# Minibinder design against the UPF0122 protein DEO89_03575

The target was DEO89_03575, a UPF0122 protein from Eubacteriales, and the sequence used may be one domain of it. The site was a long, mostly helical surface of hydrophobic side chains bordered by charged ones. All structures and binding outcomes here came from computational prediction, and none was measured in an experiment.

Target sequence: MDEIVRLSYLYDFYGPLLKEKQRQIFENYVLDDYSLSEIAGEYGMTRQGVHDIVKRSSEKLEEYESKLKLYRRFQGARERLEKVEELVRGEDLQNAEKIRSLTHEVYEML

Starting binder: EEEEEEEEEEEEEEEILALALVFLRKLPRMMRILEEIYEALPDSDPPEIKELIKELLPMFRPFIPDFKDVVREARARSRRRRRRRRRRRRRRRR

Folding the sequences together gives this model.
Amino acid sequence: MDEIVRLSYLYDFYGPLLKEKQRQIFENYVLDDYSLSEIAGEYGMTRQGVHDIVKRSSEKLEEYESKLKLYRRFQGARERLEKVEELVRGEDLQNAEKIRSLTHEVYEML
Amino acid sequence: EEEEEEEEEEEEEEEILALALVFLRKLPRMMRILEEIYEALPDSDPPEIKELIKELLPMFRPFIPDFKDVVREARARSRRRRRRRRRRRRRRRR
């Protein structure tokens, strides 16, 4: 799995636990695909300073995952819920709207 | 400097504890919803959906004791930090 992709999944679970400046810089680099130089210009920092924040933020996300393992535990559940939603959409089922709504509710809790 | 590191560690532990407690509250609700989905599905169609739901329930059940362990460990670390602070205060008065 691509490191950037893994970091984006970890961010889904743990991003709110990062401090505001770290979170903004991490989002720019990992989610919005800004270069280190672009971020450095925006924040009045050196390119190395931005790199260090991304590195430390990534290490903190991995530390949270090592303790809570939310990604490890719930990614399989997310994948199965996505498959359920896909199958319900493709079928003419009794209670399809109810099943779809309940499936979405569980997915949003993750 | 030592105090600053302890405050950062305590803040991180509080955040980990808070997140674990959030999931402990959510898990019973998630499991009840999965059971409701299973009961709402027709027995004959499609078996793949019922099979997926059957796979989800046992995935969630062990999370409850696991997150209780996370909470217990975080609280134990908090108690150890408070005891270290009390010991340091006693030493300063000597």
């Amino acid at each position: 799995m691509d490191e950037i992709v893994r970091l984006s999944y970890l961010y889904d679970f743990y991003g709110p636990l990062l401090k505001e400046k770290q979170r903004q810089i991490f989002e720019n680099y990992v989610l919005d695909d800004y270069s280190l130089s672009e971020i450095a210009g925006e924040y009045g920092m050196t390119r190395q300073g931005v790199h260090d924040i991304v590195k430390r933020s990534s290490e903190k996300l991995e530390e949270y995952e090592s303790k809570l393992k939310l990604y490890r535990r719930f990614q399989g559940a997310r994948e199965r819920l996505e498959k359920v939603e896909e199958l319900v959409r493709g079928e003419d089922l009794q209670n399809a709207e109810k099943i779809r709504s309940l499936t979405h509710e569980v997915y949003e809790m993750l | 400097e030592e105090e600053e590191e302890e405050e950062e560690e305590e803040e991180e532990e509080e955040e980990i504890l808070a997140l674990a407690l959030v999931f402990l509250r959510k898990l019973p609700r998630m499991m009840r919803i999965l059971e409701e989905i299973y009961e709402a599905l027709p027995d004959s169609d499609p078996p793949e959906i019922k099979e997926l739901i059957k796979e989800l329930l046992p995935m969630f059940r062990p999370f409850i004791p696991d997150f209780k362990d996370v909470v217990r460990e975080a609280r134990a670390r908090s108690r150890r930090r408070r005891r270290r602070r009390r010991r340091r205060r006693r030493r300063r008065r000597r």

The 94-residue binder laid two helices along the site. The first ran from target Y64 past F74 to V106 and L102, and the second returned from target V88 past R80 to L70. Each mutant carried changes to the binder and was compared with the baseline, meaning the best design up to that point.

## 1. P46→H and F60→Y

Binder P46, in the loop between the helices, rested on target E91, while F60 lay against target F74 and A77. For this mutant, predicted binding deteriorated sharply, and no reliable complex emerged. Tyrosine may have brought a hydroxyl into a nonpolar patch, though the loop change could also have been responsible.

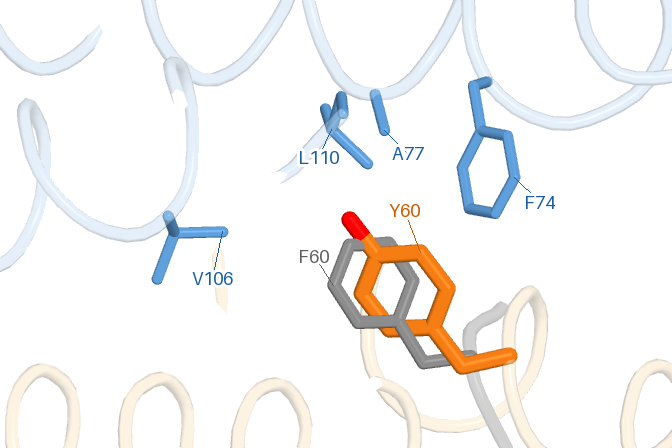
F60→Y beside target F74, A77, V106 and L110, with the old side chain gray, the new one orange and target residues blue. Each close-up shows one of several predicted models, with close polar atoms joined by dashes; some don't hold up in repeat predictions, and the text doesn't count them.

## 2. M30→D and F67→I

Binder M30 touched target V106, M109 and L110, and F67 touched target L70, R73 and F74. The pair was expected to weaken binding greatly, with the binder's placement left uncertain. Burying an aspartate among hydrophobic side chains is usually costly, and isoleucine may have covered less surface than the ring.

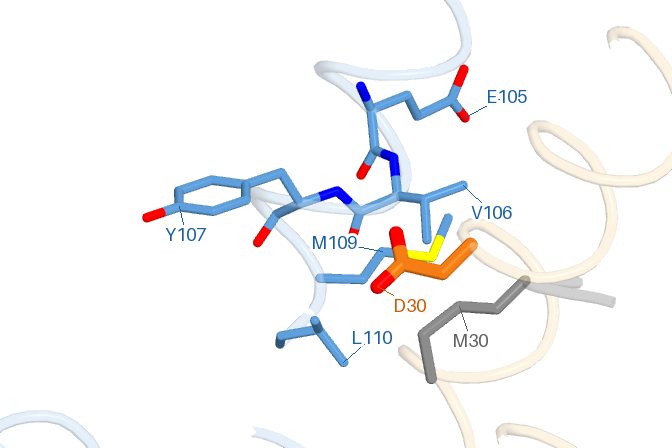
M30→D, laid onto the earlier design's pose, near target V106, M109 and L110.

## 3. I49→L and E55→H

Binder I49 sat against target V84, L87 and V88, and E55 formed a salt bridge with target R80. Predicted affinity after these changes was much reduced, and the docking was unreliable. Leucine altered the side chain's shape and histidine removed its neighbor helix position's negative charge, but the two effects could not be separated.

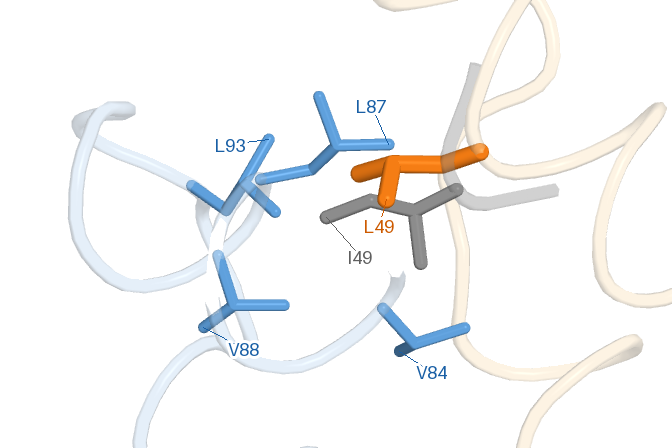
I49→L beside target V84, L87, V88 and L93.

## 4. E13→Q and L52→I

Binder E13 paired with the charge of target K67, and L52 lay across target R80, K83 and V84. The mutant was predicted to lose much of its affinity and had no dependable binding mode. The original contacts did not explain so large a response to such conservative changes.

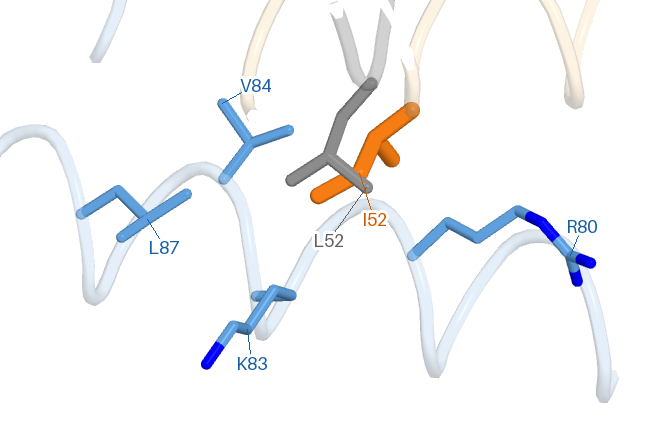
L52→I beside target R80, K83, V84 and L87.

## 5. K26→M and E55→Y

Binder K26 leaned on target M109 and hydrogen-bonded to its backbone, while E55 paired with target R80. Modelled binding deteriorated severely, and the complex could not be placed with confidence. Both changes removed a charge, but the cause might equally have been a poor fit of the bulky tyrosine.

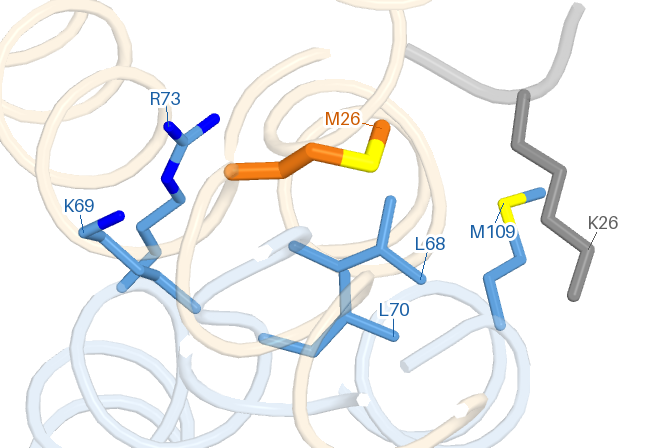
K26→M, laid onto the earlier design's pose, near target L70, R73 and M109.

## 6. E36→A and I49→V

Binder E36 touched target L102 and formed a salt bridge with target K98, and I49 met target V84, L87 and V88. These changes were expected to weaken binding greatly, and they gave no trustworthy pose. Both shortened a side chain, perhaps loosening this end of the interface. The starting design remained the baseline.

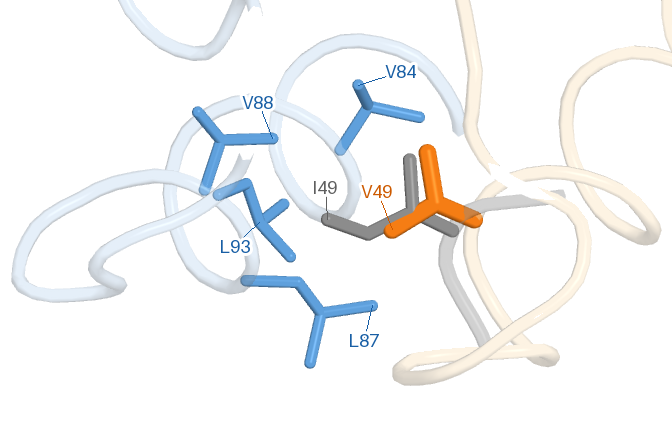
I49→V beside target V84, L87, V88 and L93.

## 7. A40→L and V70→F

Binder A40 made a backbone hydrogen bond to target N95, and V70 only grazed target K67 and L68. Predicted affinity after these changes was improved, and the mutant became the baseline.

L40 now lay against target K98 and I99, and F70 against target K67 and L68. Binder E12 settled onto target Y64, while the salt bridges to target K60 and K67 disappeared, as did binder E15's contact with target L17. The larger hydrophobic side chains probably filled spare room at opposite ends of the site, although neither was tested alone.

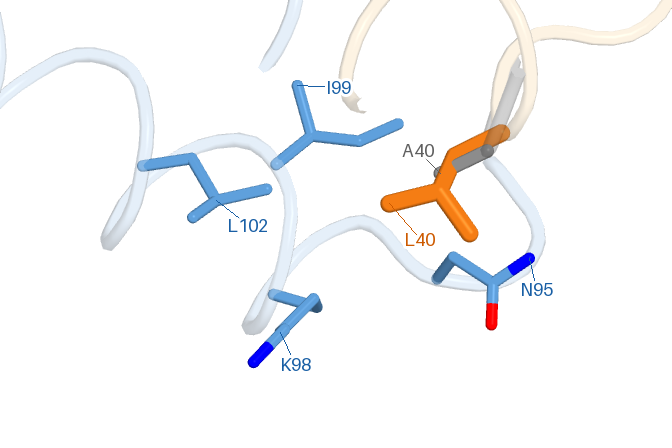
A40→L beside target N95, K98, I99 and L102.

## 8. L19→V and L52→F

Binder L19 nestled among target Y14, L68 and L70, and L52 touched target R80, K83 and V84. The mutant was predicted to lose affinity heavily, with no convincing arrangement of the two chains. Valine may have been too short to fill its hydrophobic pocket, or phenylalanine too large for its place.

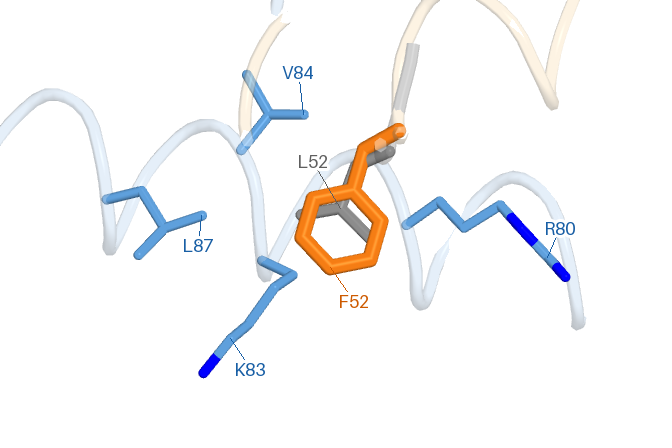
L52→F beside target R80, K83, V84 and L87.

## 9. L52→M and L56→W

Binder L52 contacted target R80, K83 and V84, and L56, one turn along, contacted target A77, R80 and L81. For this mutant, computed binding deteriorated sharply and the pose was uncertain. Tryptophan plausibly crowded the closely packed helices, though methionine may have contributed.

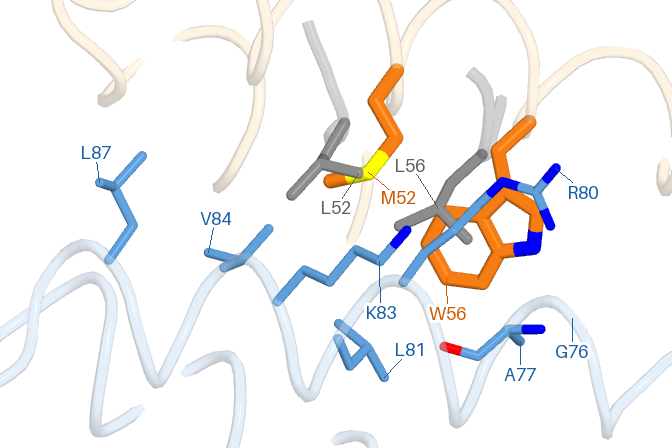
L52→M and L56→W along target A77, R80, L81, K83 and V84.

## 10. L19→R and F67→M

Binder L19 filled the pocket formed by target Y14, L68 and L70, and F67 in this baseline rested on target L70. The pair was expected to weaken binding greatly.

R19 gave up the pocket, instead touching target P16 and hydrogen-bonding to the backbone of target F13. M67 moved to target L68. Binder I16 gained target L17, but E12 lost target Y64 and F23 lost target L110. The new polar bond probably could not repay the lost hydrophobic packing.

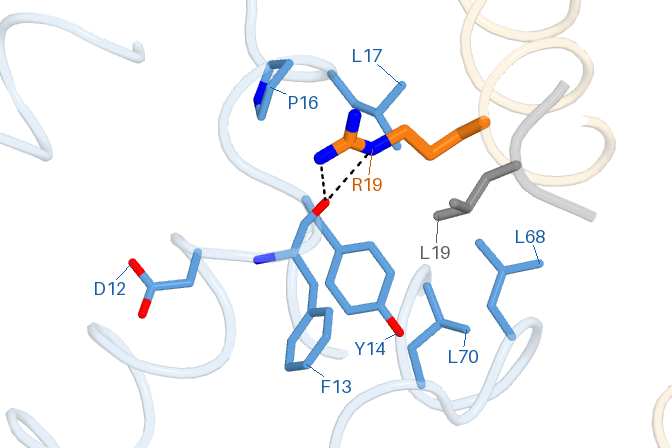
L19→R near target F13, Y14, P16, L68 and L70.

## 11. E36→D and D66→Q

Binder E36 touched target L102, and D66 lay against target R73 in a salt bridge. Predicted affinity after these changes was essentially unchanged, so the baseline was kept.

D36 hardly reached target L102, Q66 hydrogen-bonded to target R73, and binder E12 regained its salt bridge with target K60. A neutral polar partner seemed adequate for the arginine.

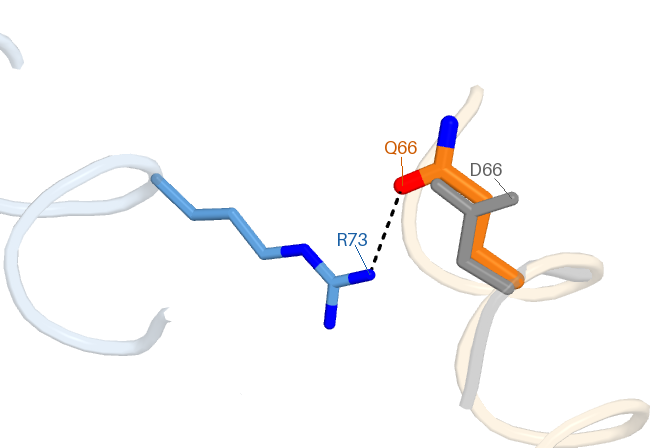
D66→Q beside target R73.

## 12. R29→F and I33→F

Binder R29 formed a salt bridge with target E105, and I33 touched target L102, E105 and V106. The mutant was predicted to lose a great deal of affinity, and no credible pose was found. Two rigid rings a turn apart may have crowded the target helix while leaving its glutamate without a partner.

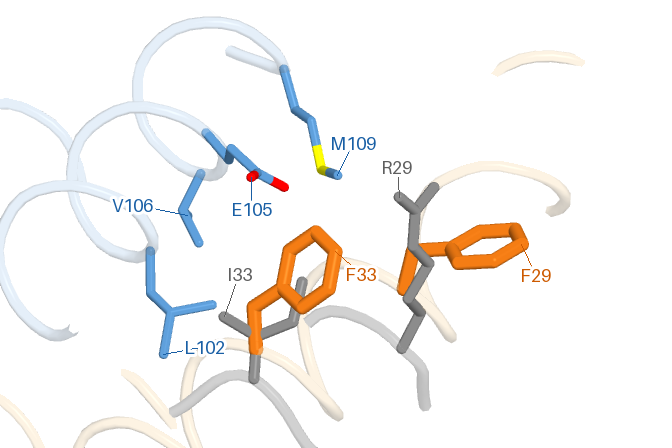
I33→F and R29→F beside target L102, E105, V106 and M109.

## 13. I33→R and E36→V

Binder I33 lay on target L102, E105 and V106, and E36 on target L102. For this mutant, modelled binding persisted at about the same level, and the baseline stood.

R33 stretched across target L102, V106 and M109 and took over the salt bridge to target E105 from binder R29. V36 still touched target L102. Arginine's flexible carbon chain probably substituted for isoleucine while its charged tip reached the glutamate.

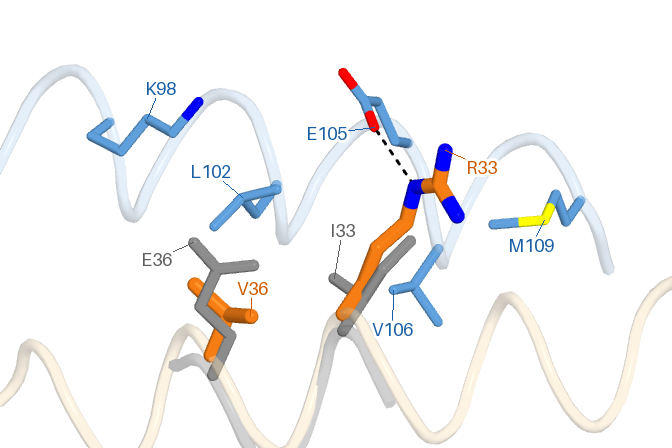
I33→R and E36→V beside target L102, E105, V106 and M109.

## 14. I16→L and L27→K

Binder I16 met target Y64 and L68, and L27 met target F74. The changes were expected to weaken binding severely, leaving the binder without a reliable position. A lysine charge beside the hydrophobic center of the site was the likelier cause, though it was not isolated.

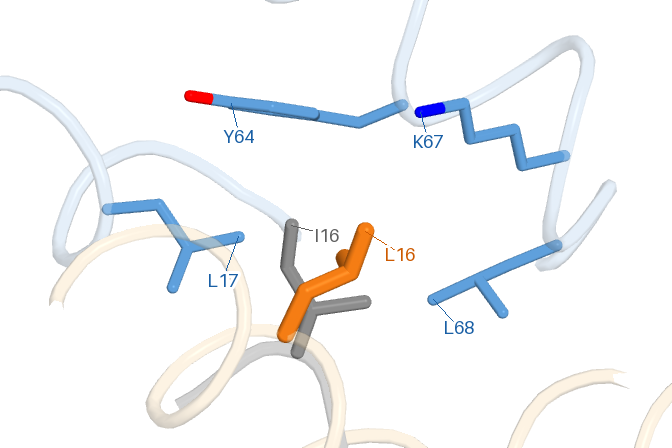
I16→L beside target L17, Y64, K67 and L68.

## 15. P62→D and F63→T

Binder P62 had no consistent contact with the target, and F63 lay against target R73 and F74. Predicted affinity after these changes was improved, and this mutant became the baseline.

D62 also stayed clear of the target, and T63 kept both of the ring's partners. Binder F60 gained target V106, while P46 lost target E91. Removing a proline may have regularized the second helix, or the smaller threonine may have let it seat better. The contacts did not settle which.

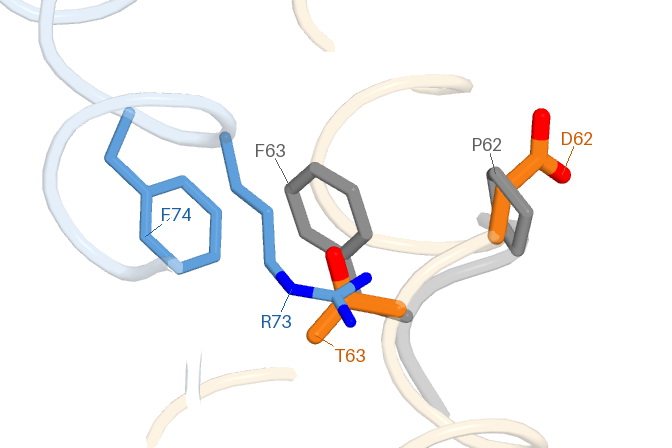
F63→T and P62→D near target R73 and F74.

## 16. L52→V and L56→I

Binder L52 touched target R80, K83 and V84, and L56 touched target A77, R80 and L81. The mutant was predicted to keep roughly the baseline's affinity and was not carried forward.

V52 lost only target K83, and I56 retained all of leucine's partners. Compact aliphatic residues apparently sufficed here, so branching alone was unlikely to explain mutant 4.

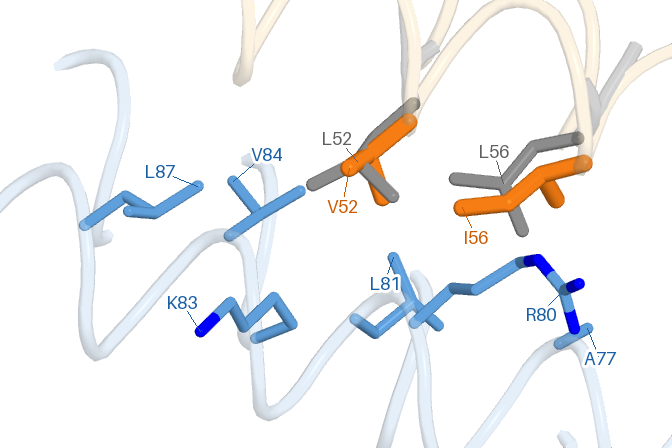
L52→V and L56→I along target A77, R80, L81, K83 and V84.

## 17. K26→L and E55→I

Binder K26 touched target M109 and hydrogen-bonded to its backbone, and E55 formed a salt bridge with target R80. For this mutant, computed binding stayed about the same, and the baseline was retained.

L26 and I55 kept those partners through nonpolar contact alone. Small shifts elsewhere included binder I37 gaining target I99 and F23 losing target L110. Neither polar bond appeared essential on this baseline, suggesting that side-chain shape or the earlier background mattered in mutants 3 and 5.

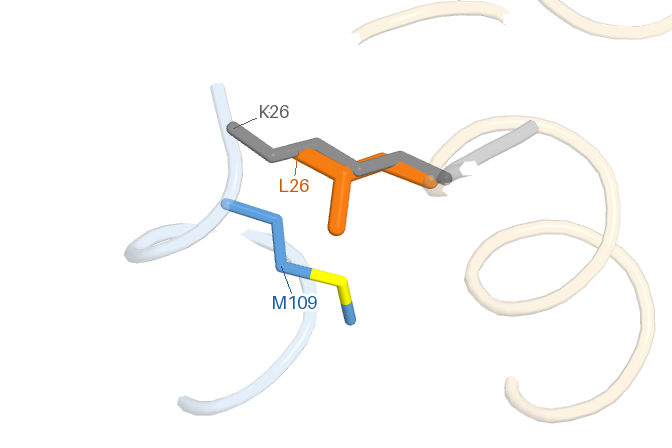
K26→L beside target M109.

## 18. P42→I and F67→W

Binder P42, in the loop, only brushed target L93, and F67 lay on target L70 and R73. The pair was expected to weaken binding, and the baseline was kept.

I42 reached target Q94, and W67 added target L68 to the old ring's partners. However, binder F23 lost target F74, and I49 lost target V84 and V88. The larger ring or the altered loop probably shifted the helices, trading established hydrophobic contacts for peripheral ones.

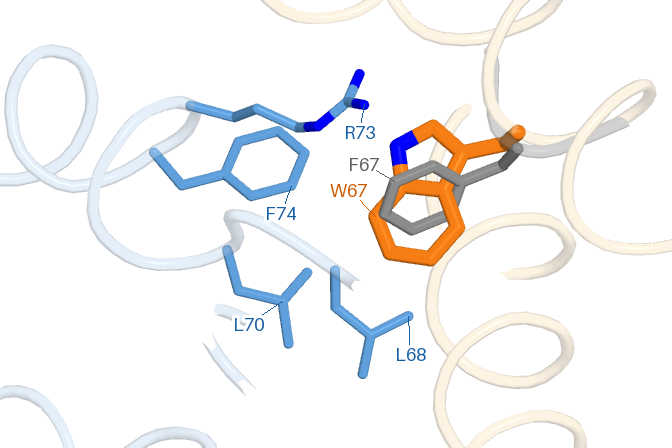
F67→W beside target L68, L70, R73 and F74.

## The resulting design and what the target favored

The best design overall was mutant 15, carrying A40→L, V70→F, P62→D and F63→T. Its interface was confidently modelled, and it was predicted to bind far better than the starting design.

Final binder: EEEEEEEEEEEEEEEILALALVFLRKLPRMMRILEEIYELLPDSDPPEIKELIKELLPMFRDTIPDFKDFVREARARSRRRRRRRRRRRRRRRR

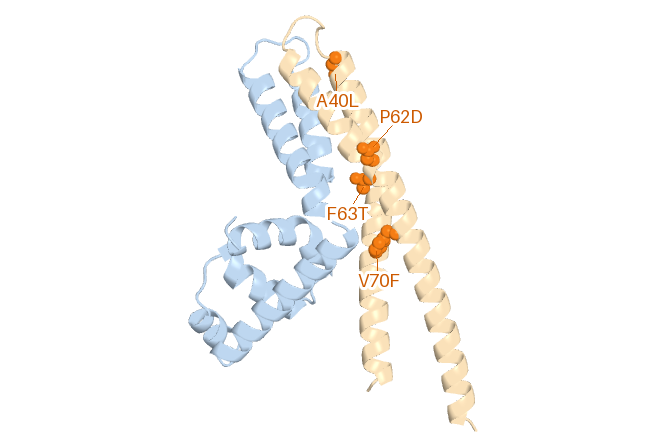
The whole final complex, with the target pale blue, the binder pale orange and the side chains that differ from the start as orange spheres.

The predictions favored a continuous hydrophobic face. Binder I16, L19 and F67 covered the region around target Y64, L68 and L70. Binder F23, L27, M30 and F60 met the center around target F74, V106 and L110, while I49, L52 and L56 followed the target helix from V88 to A77. Larger hydrophobic residues at binder positions 40 and 70 were favored together, as was aspartate at 62 with threonine at 63.

The edges were more permissive. Predicted binding tolerated leucine at binder position 26, arginine at 33, aspartate or valine at 36, isoleucine at 55 and glutamine at 66. The predictions argued against charges at binder positions 19, 27 and 30, aromatic bulk at 33, 52 and 56, and replacing I49 or F67. Because changes always came in pairs, each of these single-position preferences remained an inference.